User: The target is a DUF2383 domain-containing protein: MPIQATTVPTTEYVIKLNRLLEKFVVFETVFDEYAQTCRNISLGKCLVNENLETLKLYFEQNLTVLRQFVAQAGSVEPPIVFEQINQELQNALADYVVATETMVDSLEGDELTVYQRIILGRSEQTVQRQRINQVLQAISKVSF

The starting design is a 69-residue minibinder: NNLSIKERVKIIQKKTKKIRKYMKKELKAIREKRQKIDRENKGKNSDKIKEAKHKEYDKLAKEQIAKAT

In silico complex, binder last:
């Protein structure tokens, strides 16, 4: 009984992680698109409904979904072998949310300054994505 | 299943790459349609009409994102 339960939870955890990362990459592509919109606004190459007010609404809508996603990821109980790796994953996701919140709070004022702040926020998001990639590598190296 | 954890990590990397390409293509296509609206209506006293058409594509983008997330 205990041996069977340990084996099943490790595979099940990795399957859940797979589904989580499939969704996470969508957020990454959305924020890439919005950063490009912010660049276009700063350069005066924006479309009729592209302005900082509308862009902030788009970021806020995705931040709300991102927070729900991160909370759902945090509800997954890891097997003992992955407890430390899972804590690092949760820390990286939380820090990604914080970076996104800072970006949303930066979406007002001078448009060139806003774009510069968005680029810094995307850089911080990239740091957290790299931490998540390191979690994947750590998982692939665990022996049973 | 009978796949190793290492094999499952490779599958994640492959799937996420495909999802990234798909989402970039979809968001780009929506952006290009919005660009077309502005080009075809340049210099017209029609900002309300442009905004309404942009809202349709904004809704489409939101639906694609929600489906993917």
């Amino acid at each position: 009984m205990p041996i069977q339960a340990t084996t099943v939870p490790t595979t099940e955890y990795v399957i859940k992680l797979n589904r989580l990362l499939e969704k996470f990459v969508v957020f990454e592509t959305v924020f890439d698109e919005y950063a490009q919109t912010c660049r276009n606004i700063s350069l005066g190459k924006c479309l009729v409904n592209e302005n900082l007010e509308t862009l902030k609404l788009y970021f806020e809508q995705n931040l709300t979904v991102l927070r729900q996603f991160v909370a759902q990821a945090g509800s997954v109980e890891p097997p003992i072998v992955f407890e430390q790796i899972n804590q690092e994953l949760q820390n990286a996701l939380a820090d990604y949310v914080v970076a996104t919140e800072t970006m949303v709070d930066s979406l007002e004022g001078d448009e060139l300054t806003v774009y510069q702040r968005i680029i810094l926020g995307r850089s911080e998001q990239t740091v957290q994505r790299q931490r998540i990639n390191q979690v994947l590598q750590a998982i692939s190296k665990v022996s049973f | 299943n009978n796949l190793s954890i290492k094999e499952r990590v490779k599958i994640i990397q492959k799937k996420t790459k495909k999802i990234r390409k798909y989402m970039k293509k979809e968001l780009k296509a929506i952006r290009e349609k919005r660009q077309k609206i502005d080009r075809e209506n340049k210099g017209k006293n029609s900002d309300k009409i442009k905004e309404a058409k942009h809202k349709e594509y904004d809704k489409l983008a939101k639906e694609q994102i929600a489906k993917a997330t």

How does it sit on the target?

Reply: Structures and binding effects alike are computed here, not measured. The binder has two helices. Along helix 1, I5, V9, I12, I19 and M23 meet a hydrophobic strip that includes target V14, L136, L21, V25 and V26, while K15 and R31 form salt bridges with target E22 and E33. Helix 2 touches the target loop around V48 and runs back toward target V26.

User: In the first trial, do the binder substitutions I19→T and H54→R tend to improve or spoil binding?

Reply: They are predicted to spoil it badly. In helix 1, I19 lies against target E22 and V25, whereas the smaller threonine reaches only V25. In helix 2, H54 rests on target L47, V48 and N49, but arginine finds no stable partner. Either loss could be responsible.

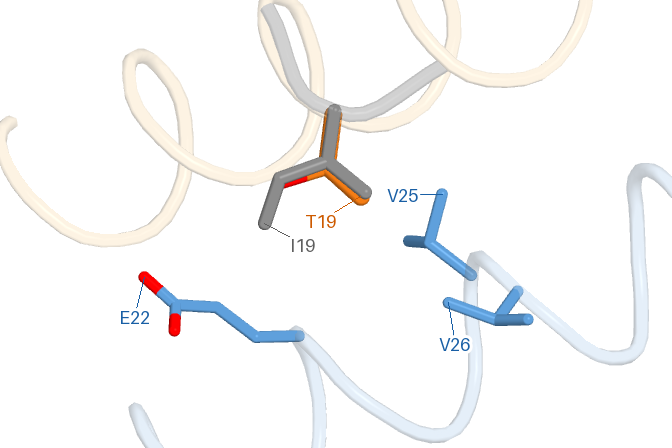
Binder I19→T near target E22, V25 and V26, with the old side chain gray, the new one orange and target residues blue. In every panel, a dashed line is a polar contact in that particular model; the text goes by what most predictions agree on, which may be fewer bonds.

User: What happens to binding when the binder carries R8→Q and K62→T?

Reply: Predicted binding deteriorates sharply. R8, early in helix 1, spans target T11, V14 and I15, and glutamine keeps only V14. In helix 2, threonine gives up K62's faint contact with target Q61.

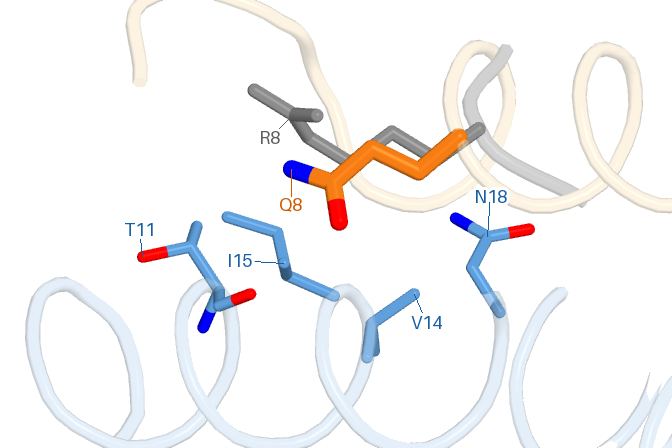
Binder R8→Q beside target T11, V14, I15 and N18.

User: Predict the outcome of R8→T with D38→I on complex formation.

Reply: Complex formation is predicted to be strongly disfavoured, and the binder cannot be placed reliably. Threonine may be too short for R8's patch, and isoleucine cannot replace the hydrogen bond from D38, late in helix 1, to the backbone of target V48.

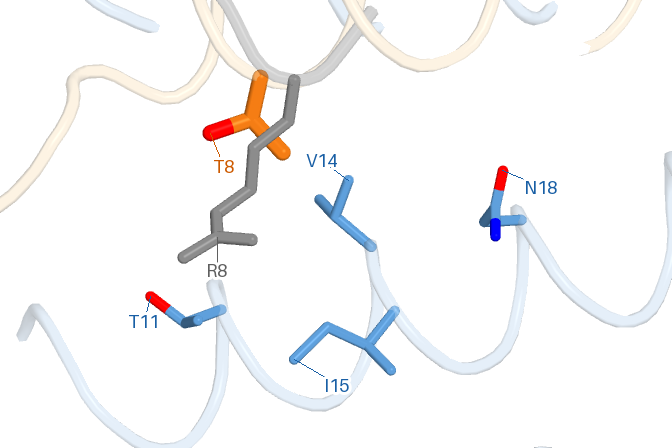
Binder R8→T with target T11, V14, I15 and N18.

User: Label R8→L alone as gain, loss or neutral for binding.

Reply: A predicted loss. Leucine holds target V14 but lets go of T11 and I15, and a new salt bridge from binder R20 to target E28 does not compensate. Hydrophobicity apparently cannot stand in for arginine's reach.

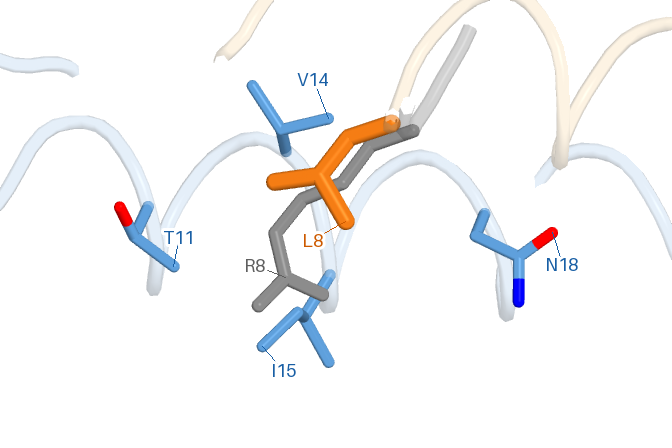
Binder R8→L facing target T11, V14, I15 and N18.

User: Do M23→S and R31→N tend to improve or spoil binding?

Reply: They are expected to spoil it severely, and no dependable pose emerges. Both sit in helix 1, where M23 covers target V26 and T29 and R31 pairs with target E33. The short polar replacements plausibly sacrifice both nonpolar packing and charge pairing.

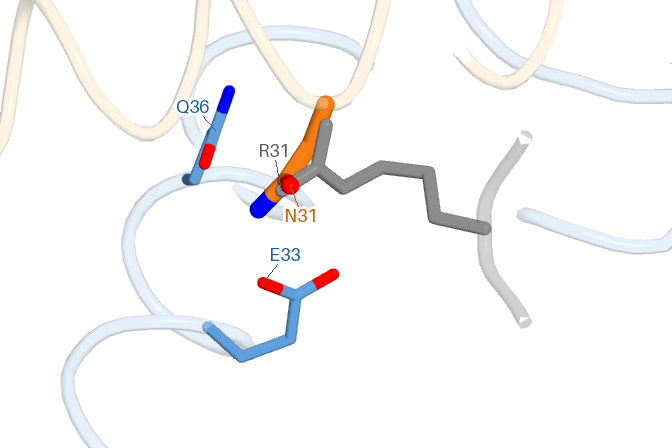
Binder R31→N, laid onto the earlier design's pose, near target E33 and Q36.

User: What happens to binding with R8→D and Q35→I?

Reply: Modelled binding deteriorates greatly. Isoleucine keeps Q35's contact with target L47, but aspartate retains only target V14 from R8's patch. Binder I5 also leaves target V14, and binder R31 switches its salt bridge from target E33 to E50.

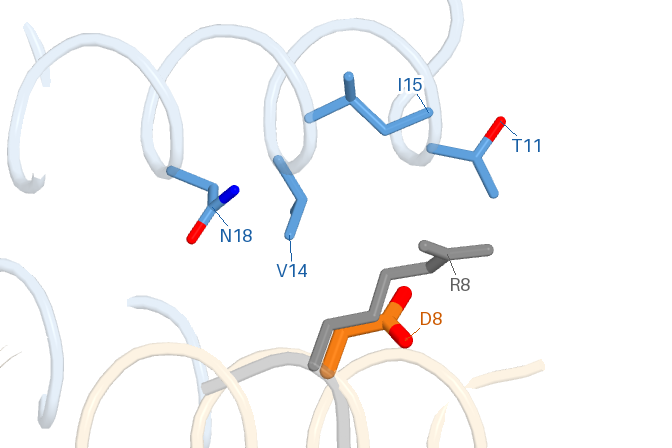
Binder R8→D beside target T11, V14, I15 and N18.

User: Predict the effect of R8→N on complex formation.

Reply: It is predicted to be strongly disfavoured. Asparagine keeps target V14 and loses T11 and I15, while distant contacts, such as binder L27 with target V30, also go. Being short and polar may explain why it fares worse than leucine.

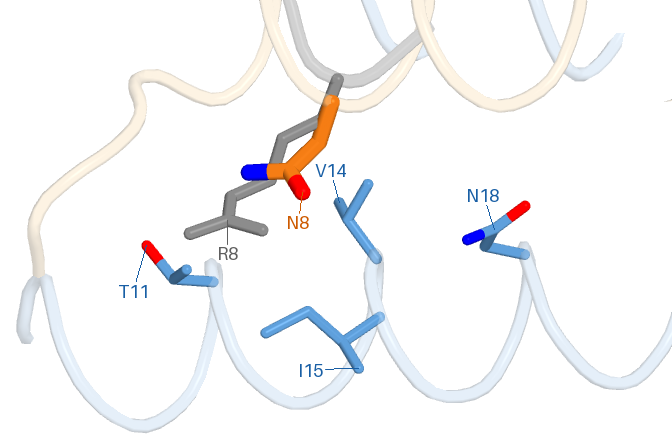
Binder R8→N with target T11, V14, I15 and N18.

User: Is K55→A with K62→E a gain, a loss or neutral?

Reply: Neutral in the prediction, so neither is kept. In helix 2, position 55 has no lasting target contact either way. K62 grazes target Q61, and glutamate only brushes Q61 and Y58, so little seems to be at stake.

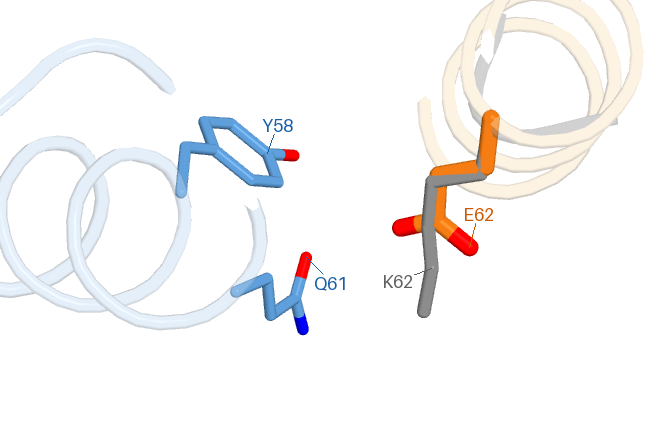
Binder K62→E near target Y58 and Q61.

User: Does D47→N tend to improve or spoil binding?

Reply: It is predicted to do neither. This helix 2 residue goes from skimming target V48 to resting against it, and binder E51 joins it there. The added contact brings no evident benefit, and the starting design remains the best design so far.

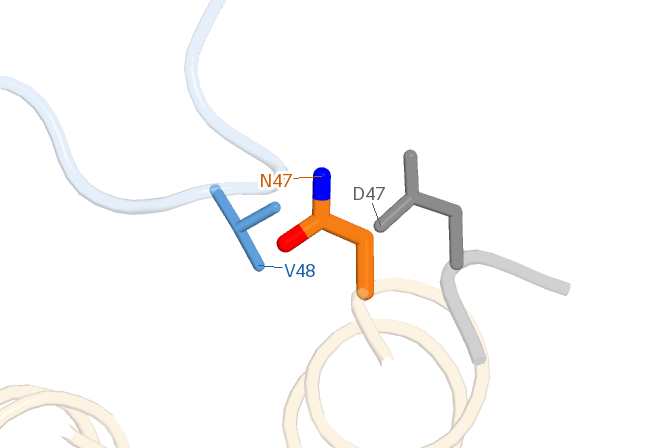
Binder D47→N beside target V48.

User: What happens to binding when the binder carries T16→E?

Reply: Predicted binding improves. T16, midway along helix 1, touches target L21 and V25. Glutamate gives up V25, keeps L21 and forms a salt bridge with target R129. Binder R20 gains a bridge to target E28, though it also nears the like-charged R129. The added negative charge probably suits this spot between arginines. T16→E is carried forward into the best design so far.

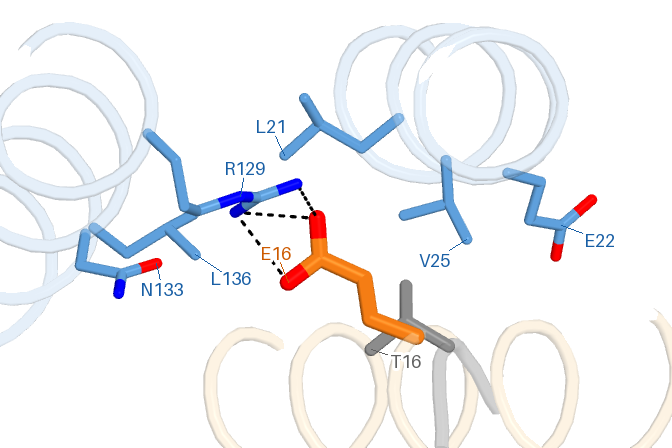
Binder T16→E among target L21, V25 and R129.

User: On that background, predict the outcome of M23→I.

Reply: Complex formation is predicted to be about unaffected, so methionine stays. Isoleucine covers the same target residues, V26 and T29, suggesting that another sizeable hydrophobic side chain can serve. Binder R31 meanwhile trades its salt bridge with target E33 for one with E50.

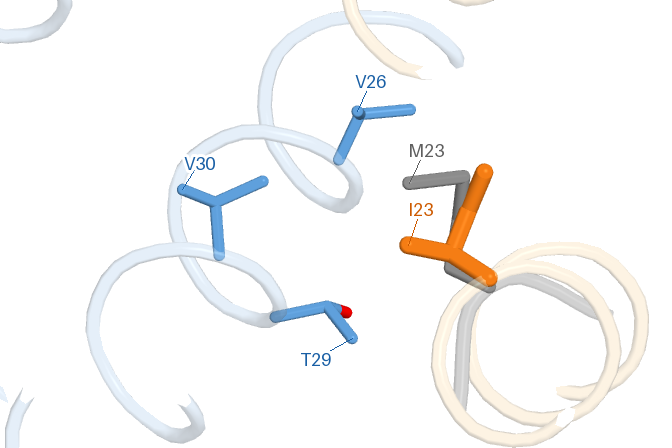
Binder M23→I against target V26, T29 and V30.

User: Label D38→E as gain, loss or neutral.

Reply: Neutral, as computed, and it is not kept. In the best design so far, D38 touches target L47. The longer glutamate also reaches target V48 and hydrogen-bonds to its backbone, but these extra contacts yield no clear advantage.

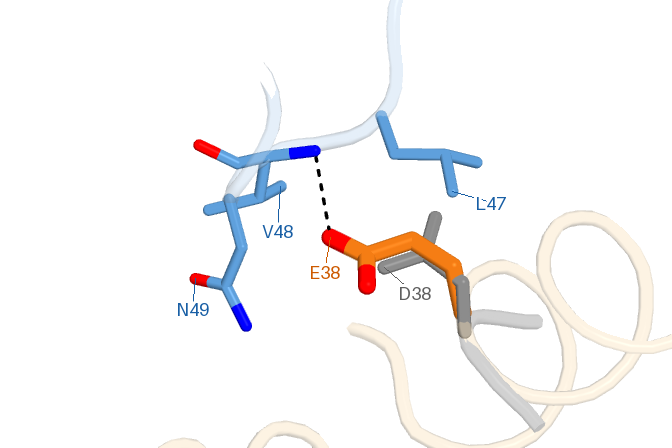
Binder D38→E beside target L47, V48 and N49.

User: Do V9→D and K53→Q tend to improve or spoil binding?

Reply: They are predicted to spoil it badly, leaving the binder's placement uncertain. V9 in helix 1 nestles against target L136, I139 and S140, while K53 in helix 2 has no stable contact. Putting a charge into V9's largely nonpolar site is the likelier cause, though this trial does not isolate it.

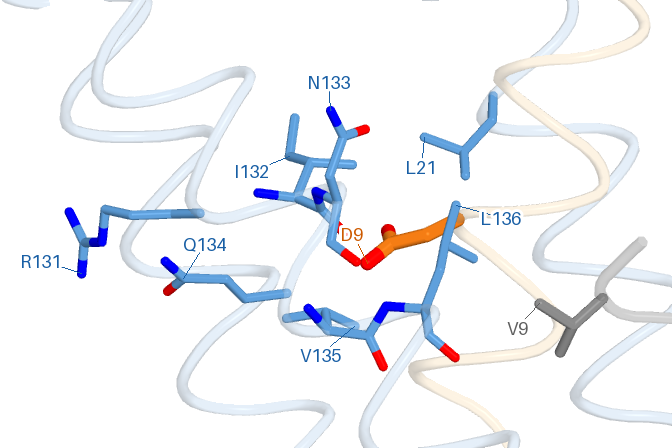
Binder V9→D, laid onto the earlier design's pose, near target L21, I132 and L136.

User: What happens to binding with L27→V and K53→H?

Reply: Binding is expected to stay level, and neither is retained. Valine preserves L27's contact from helix 1 to target E33, and position 53 still lacks a steady partner. The pose shifts, bringing binder H54 to target Y58 but taking binder R20 off target T29.

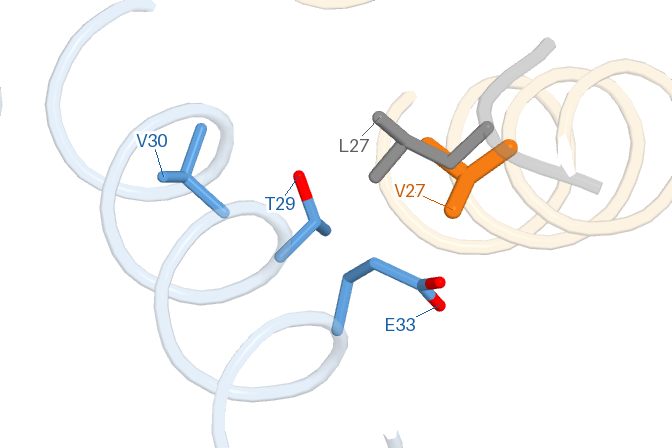
Binder L27→V near target T29, V30 and E33.

User: Predict the outcome of R8→T with R20→E on complex formation.

Reply: It is predicted to be heavily disfavoured, with no trustworthy pose. R20 in helix 1 lies across target V25 and T29 and pairs with target E28, which glutamate could repel. R8 is shortened too, so the blame cannot be assigned.

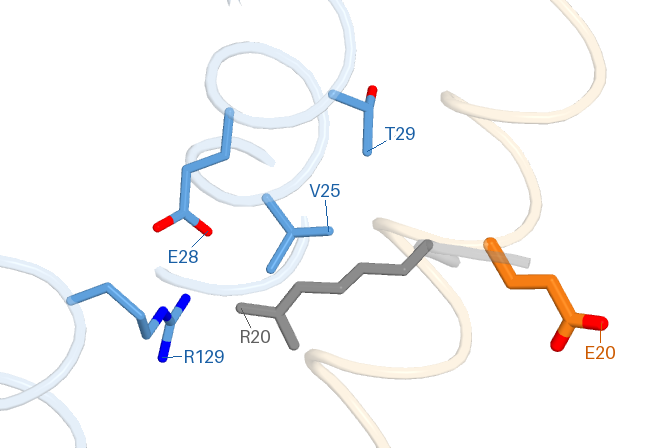
Binder R20→E, laid onto the earlier design's pose, near target V25, E28, T29 and R129.

User: Is R8→P with R31→Q a gain, a loss or neutral?

Reply: A large predicted loss, with no reliable arrangement of the complex. Proline lacks R8's reach across target T11, V14 and I15 and may distort helix 1, while neutral glutamine cannot keep R31's salt bridge to target E33.

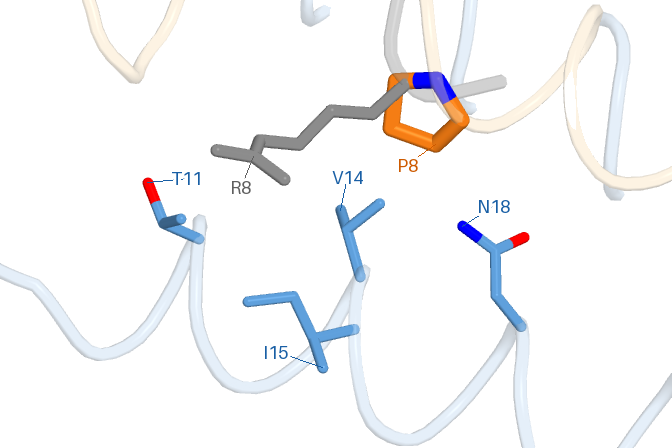
Binder R8→P beside target T11, V14, I15 and N18.

User: Do K50→F and E51→D tend to improve or spoil binding?

Reply: They are predicted to improve it greatly. In helix 2, K50 only grazes target V48 and E51 has no steady partner. In a shifted pose, F50 settles against target L47, E50, T54 and Y58, and D51 hydrogen-bonds to Y58. Binder Q35 and S46 gain hydrogen bonds to the target loop's backbone, while binder R34 leaves target L47 and E50. The ring plausibly fills a partly hydrophobic site, but neither substitution can be credited alone. Both join the best design so far.

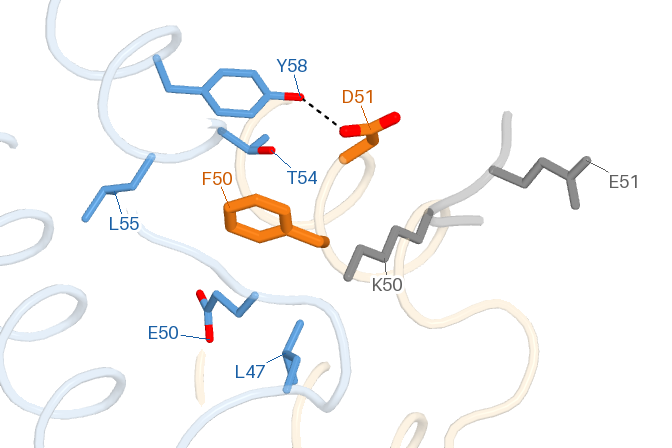
Binder K50→F and E51→D, with the old binder laid onto the new pose, near target L47, E50, T54 and Y58.

User: What happens to binding when that design carries I19→E?

Reply: Predicted binding deteriorates steeply, and no convincing pose remains. I19 rests on target E22 and V25, so glutamate would put a negative charge beside an acid and a nonpolar side chain. The site seems to need hydrophobic bulk, which also fits the earlier threonine variant.

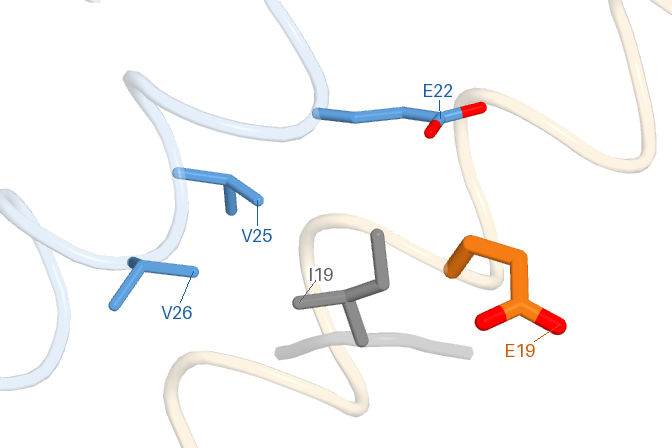
Binder I19→E, laid onto the earlier design's pose, near target E22, V25 and V26.

User: Predict the outcome of R20→D with I49→L on complex formation.

Reply: It is predicted to be strongly disfavoured, and the binder's position is unresolved. I49 in helix 2 merely brushes target L47. Aspartate would forfeit R20's reach over target V25 and T29 and face target E28 with a like charge, a plausible cause that is not tested alone.

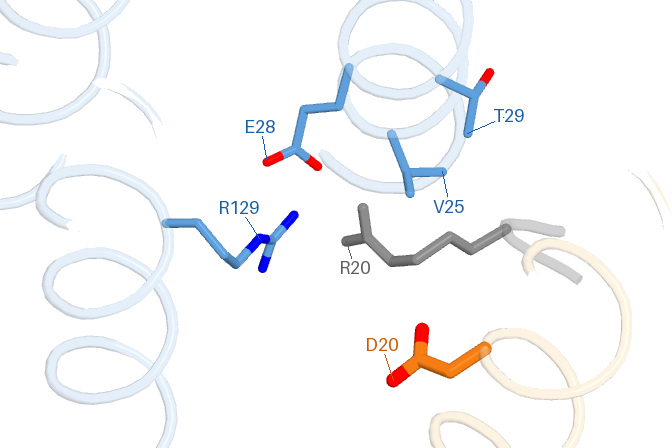
Binder R20→D, laid onto the earlier design's pose, near target V25, E28, T29 and R129.

User: Which design is best overall?

Reply: The one carrying T16→E, K50→F and E51→D, predicted to bind far better than the start: NNLSIKERVKIIQKKEKKIRKYMKKELKAIREKRQKIDRENKGKNSDKIFDAKHKEYDKLAKEQIAKAT

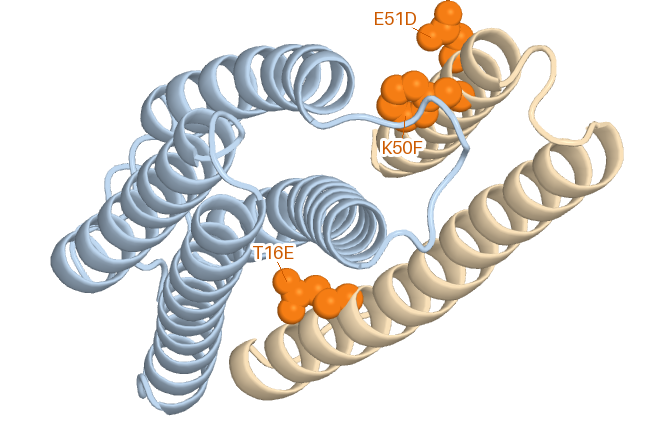
The whole final complex, with the target pale blue, the binder pale orange and the side chains changed by T16→E, K50→F and E51→D as orange spheres.

User: What does this target want from a binder?

Reply: The predictions favour a hydrophobic face on helix 1, formed by I5, V9, I12, I19 and M23, with isoleucine tolerated at 23. Around it they favour arginine at 8 to span target T11, V14 and I15, and glutamate at 16 to pair with target R129. Arginines at 20 and 31 appear to suit target E28 and E33, although they are only changed alongside other residues. On helix 2, they favour an aromatic F50 together with a hydrogen-bonding D51 beside target Y58.

They argue against shortening R8 or placing an acid at 19, and probably at 9 or 20. The substitutions tried at binder positions 27, 47 and 55, like D38→E, offer no predicted advantage.